Target, a pyridoxamine 5'-phosphate oxidase family protein from Burkholderiaceae (possibly a single domain of it): MPILTAEMLDIIQRTILSFVATINKDGSPNLSPKASLIAHNDALFFADIASPQTIKNILRNPEISINVVDVFSRRGYRFNGRATVLPVGDVDRDFVAEWVWRTNGRDYPVDHVVRIDVREALPLLSPAYRFGAGVSEKGLRETYMAKYGVEKQNQSALE

Starting design, a minibinder of 63 residues: SEEEELEVLKIMIDIFDTDGIDPEDVADAFELALSAYIYMQTGDEKFFKKMLKLYEKIKRNRQ

Computed backbone of the complex, before any changes:
Amino acid sequence: MPILTAEMLDIIQRTILSFVATINKDGSPNLSPKASLIAHNDALFFADIASPQTIKNILRNPEISINVVDVFSRRGYRFNGRATVLPVGDVDRDFVAEWVWRTNGRDYPVDHVVRIDVREALPLLSPAYRFGAGVSEKGLRETYMAKYGVEKQNQSALE
Amino acid sequence: SEEEELEVLKIMIDIFDTDGIDPEDVADAFELALSAYIYMQTGDEKFFKKMLKLYEKIKRNRQ
Repeated sequence: MPILTAEMLDIIQRTILSFVATINKDGSPNLSPKASLIAHNDALFFADIASPQTIKNILRNPEISINVVDVFSRRGYRFNGRATVLPVGDVDRDFVAEWVWRTNGRDYPVDHVVRIDVREALPLLSPAYRFGAGVSEKGLRETYMAKYGVEKQNQSALE
Repeated sequence: SEEEELEVLKIMIDIFDTDGIDPEDVADAFELALSAYIYMQTGDEKFFKKMLKLYEKIKRNRQ
């Protein structure tokens, strides 16, 4: 039974941006944005293009936490697990690097690829889902699209 | 379009796959990300064009 559900994959793809937490040498948190987070074979991956502190942290302490959030529907997931910097020659490393290369071009630097073996995936939900009467994902999406300047005729009402 | 969606992903990777964003660029990068989210959810070309404008501005700062 896979730990990554179809809904989780959809949110990762829709939001693009994730935030990756790793542990610095002094125990303080490091938070690093990633747009290259993808799911493959029931694991998460991201490319190291310009994240040397994140890589140093993972090599010393593989504990990792990742948030993805859909700002329109006000929901997402926190993925907790262990990160591995994949060695040259690893088939999943090649898969992710090739994906970045197809997206950003052949000369784009991919210094490392990180696999996350997810231990748990925890929902992140706006308090509105708990305290709001009659709150729905569609309703929150409409509200926050409007708040961020999306014209009503371009929202899901046209679909 | 699929081509424009790939361009969004390309730009987002270029801006955000880093340990940090230059403080001078943070506001523009955030607005870029919001424009990308809106485009991906709605298909509204206004936001795709806004994203491209912000990207060009950030690229100029990188030199």

The site has three parts. Binder helix 1 lies against target I16, L17, P33, W99, T103 and N104. The following loop, binder D17, T18 and D19, hydrogen-bonds to the target segments S32–S36 and A50–T54. Binder helix 2 covers a largely nonpolar surface that includes target F72, M145, Y148 and V150. All structures and outcomes here are computed, and none has been confirmed by experiment. Edits always refer to the binder and are made on the current lead, initially the starting design.

Candidate 1 carries I13H, D19F, Y37R and Q41Y. The predicted effect on affinity is strongly detrimental. In the lead, binder I13 rests against target A35, S36, W99 and N104, D19 hydrogen-bonds to target S32, Q53 and T54, and Y37 and Q41 meet target F72. The candidate cannot be placed reliably on the target, so its contacts are unknown and no single edit can be blamed.

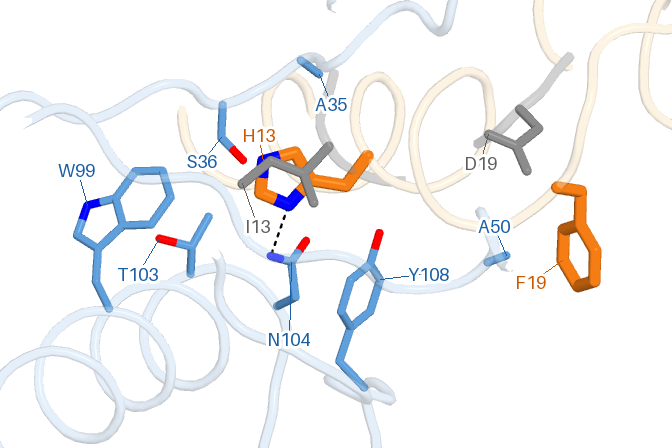
I13H and D19F near target A35, S36, A50, W99 and N104, with old side chains gray, new ones orange and target residues blue. Throughout, dashed lines are the polar contacts of just the one model drawn; the text follows the consensus of the predictions, so the two can differ.

Candidate 2 carries Y37I, and the modelled outcome for engagement of the target is an improvement. On helix 2, the tyrosine contacts target T15, V71 and F72, whereas isoleucine keeps T15 and F72. Binder F30, L34 and F47 newly reach target L17, F72 and V150, respectively, although binder Q41 leaves F72. The smaller side chain may let the surrounding nonpolar face settle closer. This becomes the current lead.

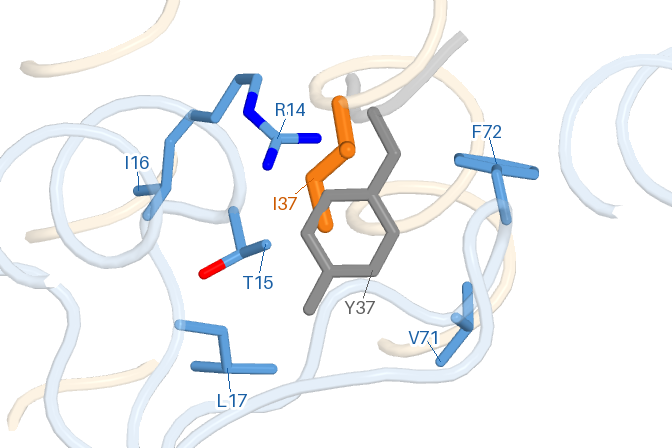
Y37I among target T15, I16, V71 and F72.

In candidate 3, D19N and L34F are predicted to give a looser binder than the current lead. Phenylalanine preserves the leucine's contacts with target F72 and Y148. In the loop, asparagine only grazes target A50, giving up the aspartate's hydrogen bonds, and the binder T18 backbone releases target S32 and K34. This suggests that the site prefers a carboxylate to an amide of similar shape, though the edits are not separated.

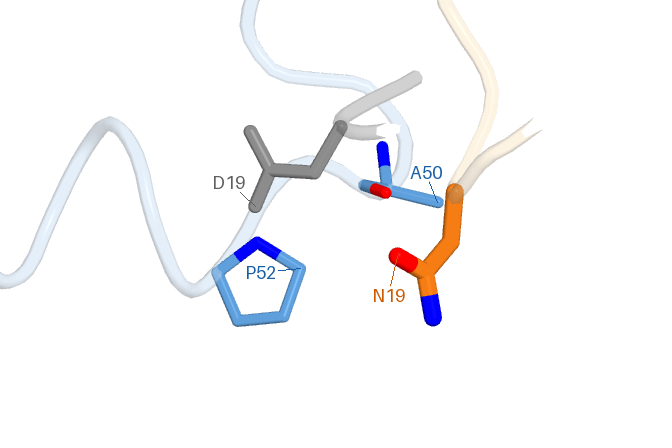
D19N near target A50 and P52, with the old binder laid onto the new pose.

Candidate 4 pairs D17H with F30D, and the expected effect on affinity is severely detrimental. Binder D17 hydrogen-bonds to the target backbone at A35 and S36 and to the S36 side chain. Histidine stays near target I49 and A50 but loses these bonds. On helix 2, aspartate abandons the phenylalanine's packing against target L17 and F19. Both the polar and the nonpolar loss could contribute.

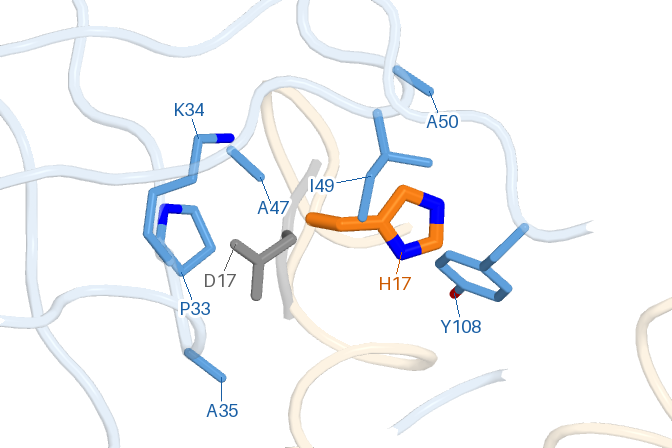
D17H beside target K34, A35, I49 and A50.

Candidate 5 combines L6R, L9Q, M40V and D44E. The computed outcome for target engagement is an improvement. On helix 1, arginine lies more fully against target T103, while glutamine retains target W99 and T103 and adds a hydrogen bond to the target A35 backbone. Valine has less contact with target I16 than methionine does, and glutamate keeps the bond to target N154. The added hydrogen bond is a plausible but unisolated cause. All four edits pass into the current lead.

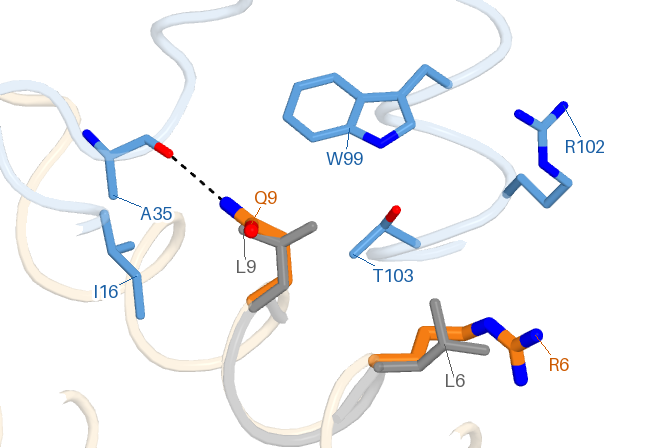
L9Q and L6R near target A35, W99 and T103.

In candidate 6, T18L, D19M, Q41V and T42L are expected to make a far looser binder. The lead's T18 and D19 bond to the target around S32, while its Q41 bonds to target R14 and R141 and its T42 touches target M145. The nonpolar replacements are poorly suited to side-chain hydrogen bonding, which may explain why no dependable bound arrangement emerges.

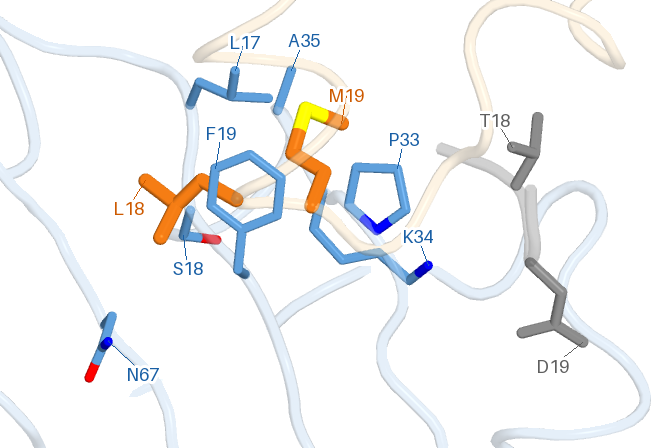
D19M and T18L near target L17, P33, K34 and A35, with the variant laid onto the earlier design's pose.

Candidate 7 introduces D22P, with no appreciable effect on affinity expected. Neither residue at this loop position keeps a consistent contact with the target. The loop apparently tolerates both the lost charge and the restricted backbone of proline, but the edit is not retained.

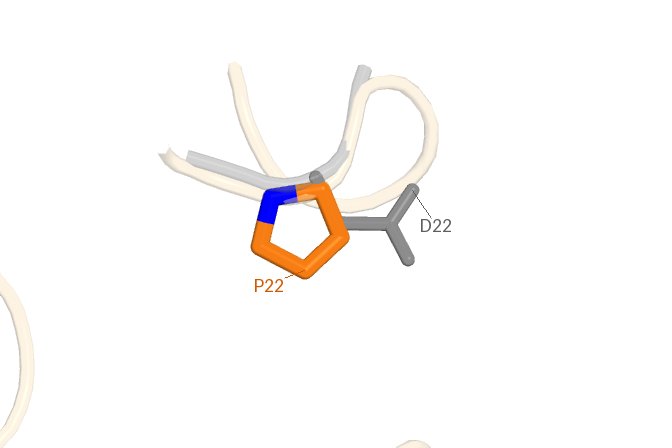
D22P, with no target residue close enough to draw.

Candidate 8 introduces R6E, and predicted engagement of the target is essentially unchanged. Arginine on helix 1 leans on target T103, which glutamate only brushes. Tolerance of a charge reversal suggests that the arginine is not the main source of the gain in candidate 5. The lead keeps R6.

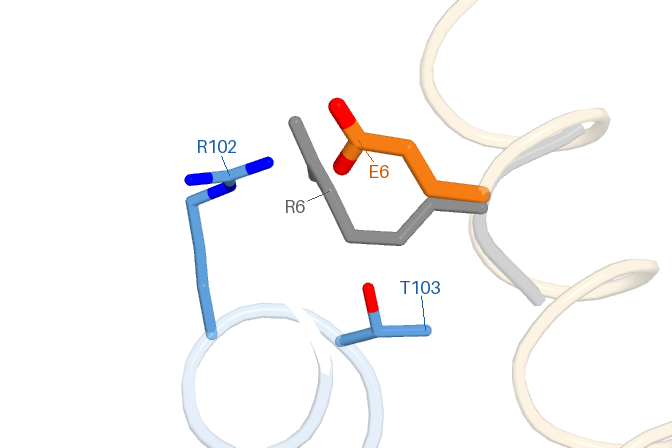
R6E beside target R102 and T103.

In candidate 9, E4K and M51Q make the binder much looser in the prediction. Position 4 on helix 1 and position 51 on helix 3 have no persistent target contact before or after, and the only contact lost is between binder Q41 and target M145. The contacts do not explain a loss this large. An effect on the binder's own fold is possible.

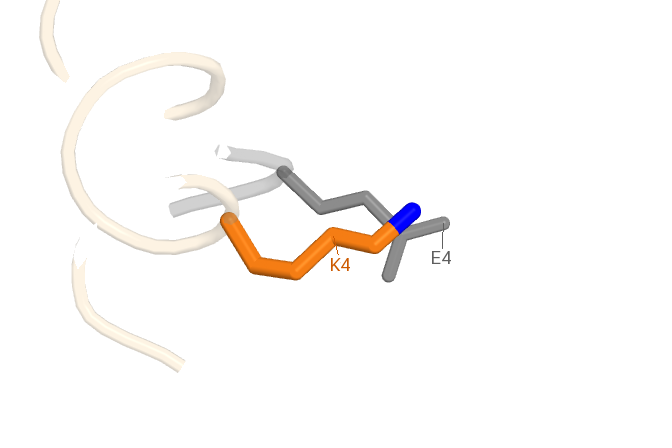
E4K, with no target residue within drawing range.

Candidate 10 carries R6T, Q9I, L34Y and E44T, and the computed effect on affinity is detrimental. Isoleucine contacts target I16, W99 and T103 but cannot form the glutamine's bond to target A35. Tyrosine loses the leucine's place against target F72 and Y148. The threonines weaken contact with target T103 and drop the bond to target N154, and binder F30 leaves target L17. Several modest losses may be adding up.

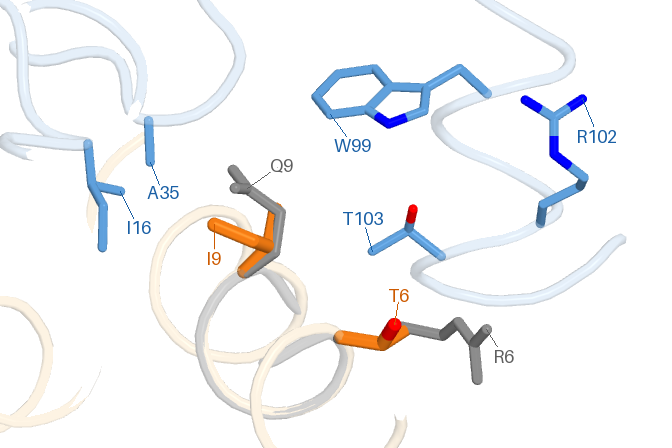
Q9I and R6T near target I16, A35, W99 and T103.

Candidate 11 combines M12I, D19Q, F30L and T42R. The modelled outcome for engagement is a large loss. In the lead, M12, F30 and T42 cover target I16, L17, F19 and M145, and D19 bonds into the target stretch from A50 to T54. Glutamine is longer than aspartate and neutral, so it may fit that stretch poorly, but the candidate's placement is too uncertain to tell.

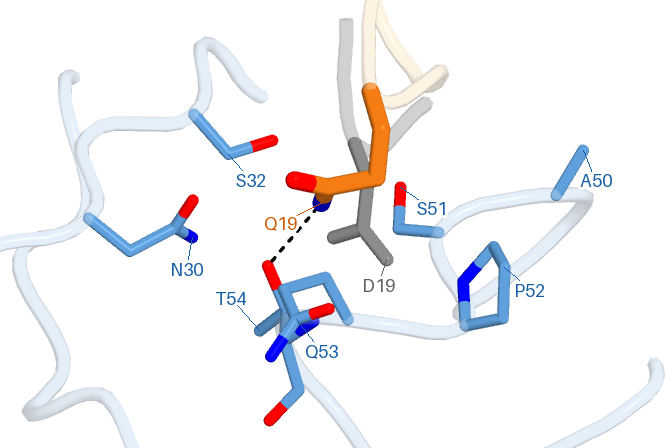
D19Q near target S32, A50, S51, Q53 and T54.

In candidate 12, G20Y and A27E are predicted to make a tighter binder than the current lead. Neither loop position 20 nor helix 2 position 27 holds a lasting target contact in either design, and the binder T18 backbone loses its bond to target K34. The contacts leave the gain unexplained, although replacing glycine could restrict the loop's flexibility. Both edits join the current lead.

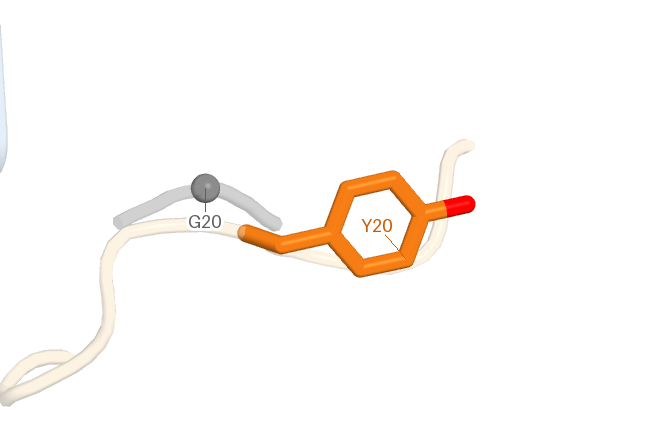
G20Y, with no target residue near enough to show.

Candidate 13 pairs D14E with E44R, and little or no effect on affinity is expected. On helix 1, the longer glutamate loses the aspartate's hydrogen bond to target Y108. At loop position 44, arginine replaces glancing contacts with target V150 and N154 by a bond to the target E151 backbone. The changes may cancel, or both may be minor. Neither is kept.

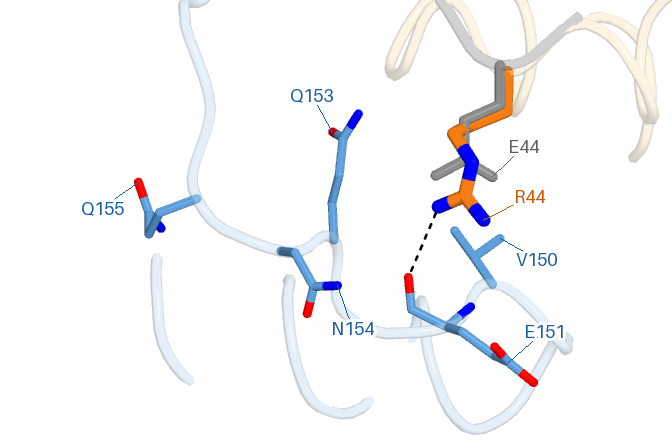
E44R near target V150, E151 and N154.

Candidate 14 introduces D19V, and the predicted outcome for engagement is a large loss. Valine touches target A50 but forms none of the aspartate's bonds to target S32, A50, Q53 and T54. Neighbouring binder T18 also loses its hydrogen bonds, and binder D17 leaves target I49. Target Q53 and T54 lie at the start of a helix, where exposed backbone NH groups typically suit a carboxylate. This single edit isolates position 19, and that chemistry fits the losses in candidates carrying phenylalanine, asparagine, methionine or glutamine there.

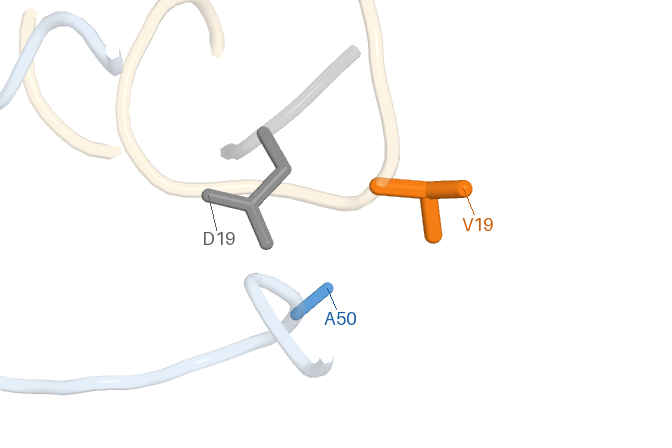
D19V beside target A50, with the old binder laid onto the new pose.

In candidate 15, M12W, F16W, T18W and F47Q are expected to loosen binding greatly. The lead's M12 and F16 sit against target I16, L17 and P33, its T18 bonds to target S32 and A50, and its F47 reaches target V150 from helix 3. No trustworthy complex is obtained. Three tryptophans may crowd the interface, but removing the phenylalanine could also matter.

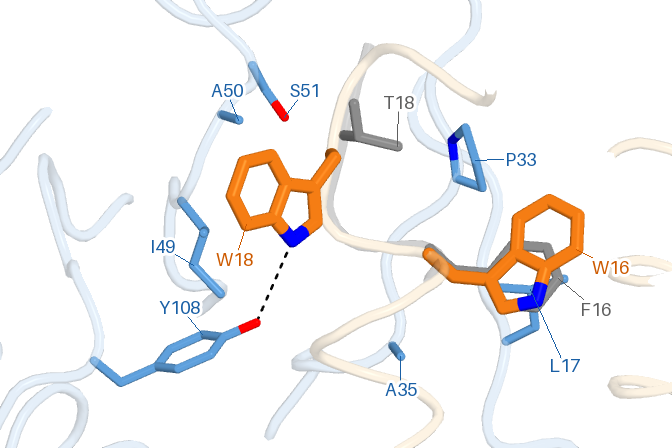
T18W and F16W near target L17, P33, I49 and A50.

Candidate 16 pairs D17I with I38R. The modelled effect on affinity is strongly detrimental. Isoleucine in the loop keeps a backbone bond to target A50 and adds one to target S51, but loses the aspartate's bonds to target A35 and S36. Arginine on helix 2 retains target F72 and trades target V150 for M145. The parallel with candidate 4 points to binder D17, although neither candidate changes it alone.

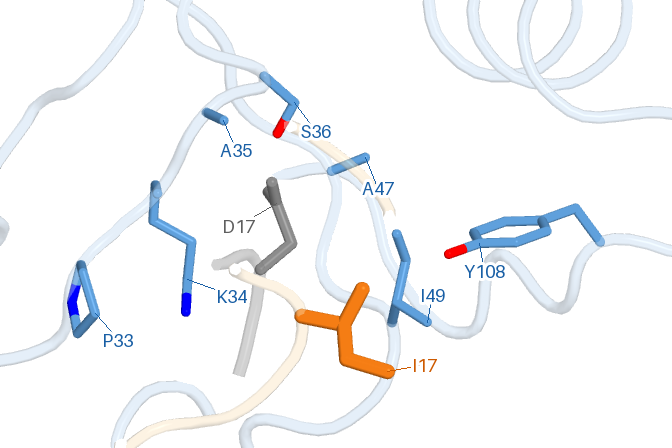
D17I beside target K34, A35, S36 and I49.

Candidate 17 introduces V40E, and the computed outcome for engagement is no real change. Valine on helix 2 skims target Q13, R14 and I16. Glutamate lies more firmly on I16, while binder I38 loses target V150. Position 40 seems peripheral enough to accept a charge. The lead keeps valine.

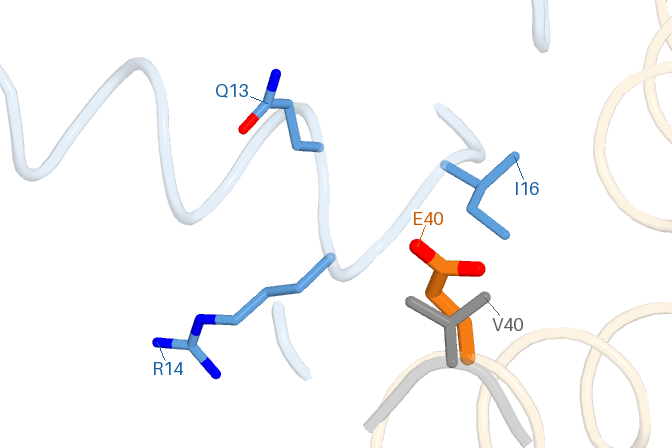
V40E near target Q13, R14 and I16.

In candidate 18, I38L is predicted to make the binder neither tighter nor looser. Leucine on helix 2 holds the contact with target F72 and gives up that with target V150, so a similar aliphatic side chain appears sufficient. The current lead stands.

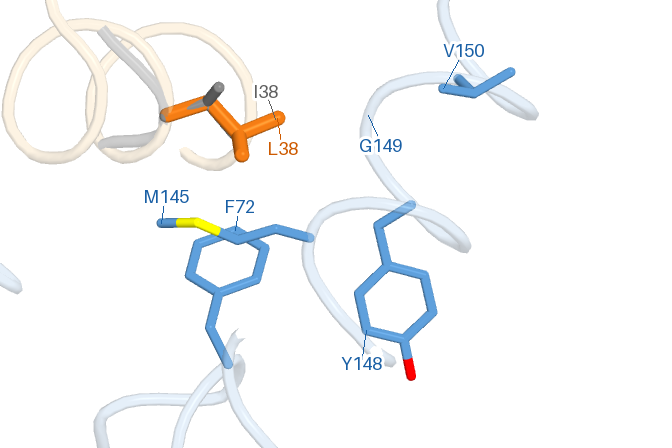
I38L among target F72, M145, Y148 and V150.

The best design overall is candidate 12, which carries L6R, L9Q, G20Y, A27E, Y37I, M40V and D44E and is predicted to engage the target far better than the starting design.

Final sequence: SEEEEREVQKIMIDIFDTDYIDPEDVEDAFELALSAIIYVQTGEEKFFKKMLKLYEKIKRNRQ

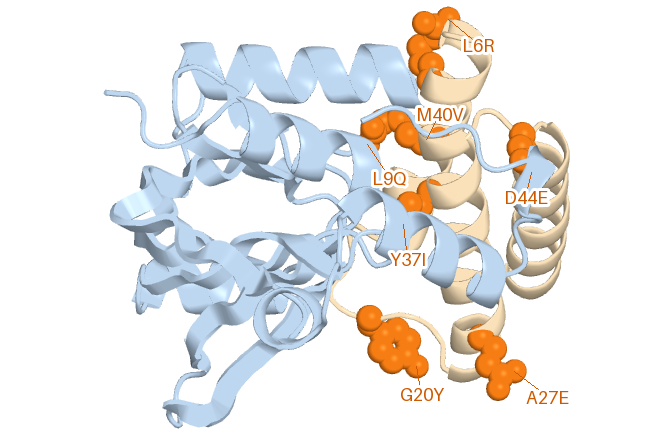
The final complex, with the target pale blue, the binder pale orange and side chains that differ from the start as orange spheres.

The predictions favor a binder built around a polar loop, D17, T18 and D19, that hydrogen-bonds to target S32, A35, S36, A50, Q53 and T54. The case for aspartate is clearest at position 19, while at position 17 it rests on combined edits. On binder helix 1, the favored design places nonpolar M12, I13 and F16 against target I16, W99, L17 and P33, with Q9 bonding to the target A35 backbone. On helix 2, it uses F30 against target L17 and F19, aliphatic residues at 34 and 38 against target F72, isoleucine rather than tyrosine at 37, and Q41 to bond with target R14, D70 and R141.

Binder positions 6, 14, 22, 40 and 44 show room for substitution. Positions without target contact can still matter, since G20Y with A27E is favored and E4K with M51Q is strongly disfavored. The predictions also caution, from combined edits, against tryptophans in and just before the loop and charged residues at binder positions 30, 37 and 38. Above all, they argue against replacing the aspartates at 17 and 19.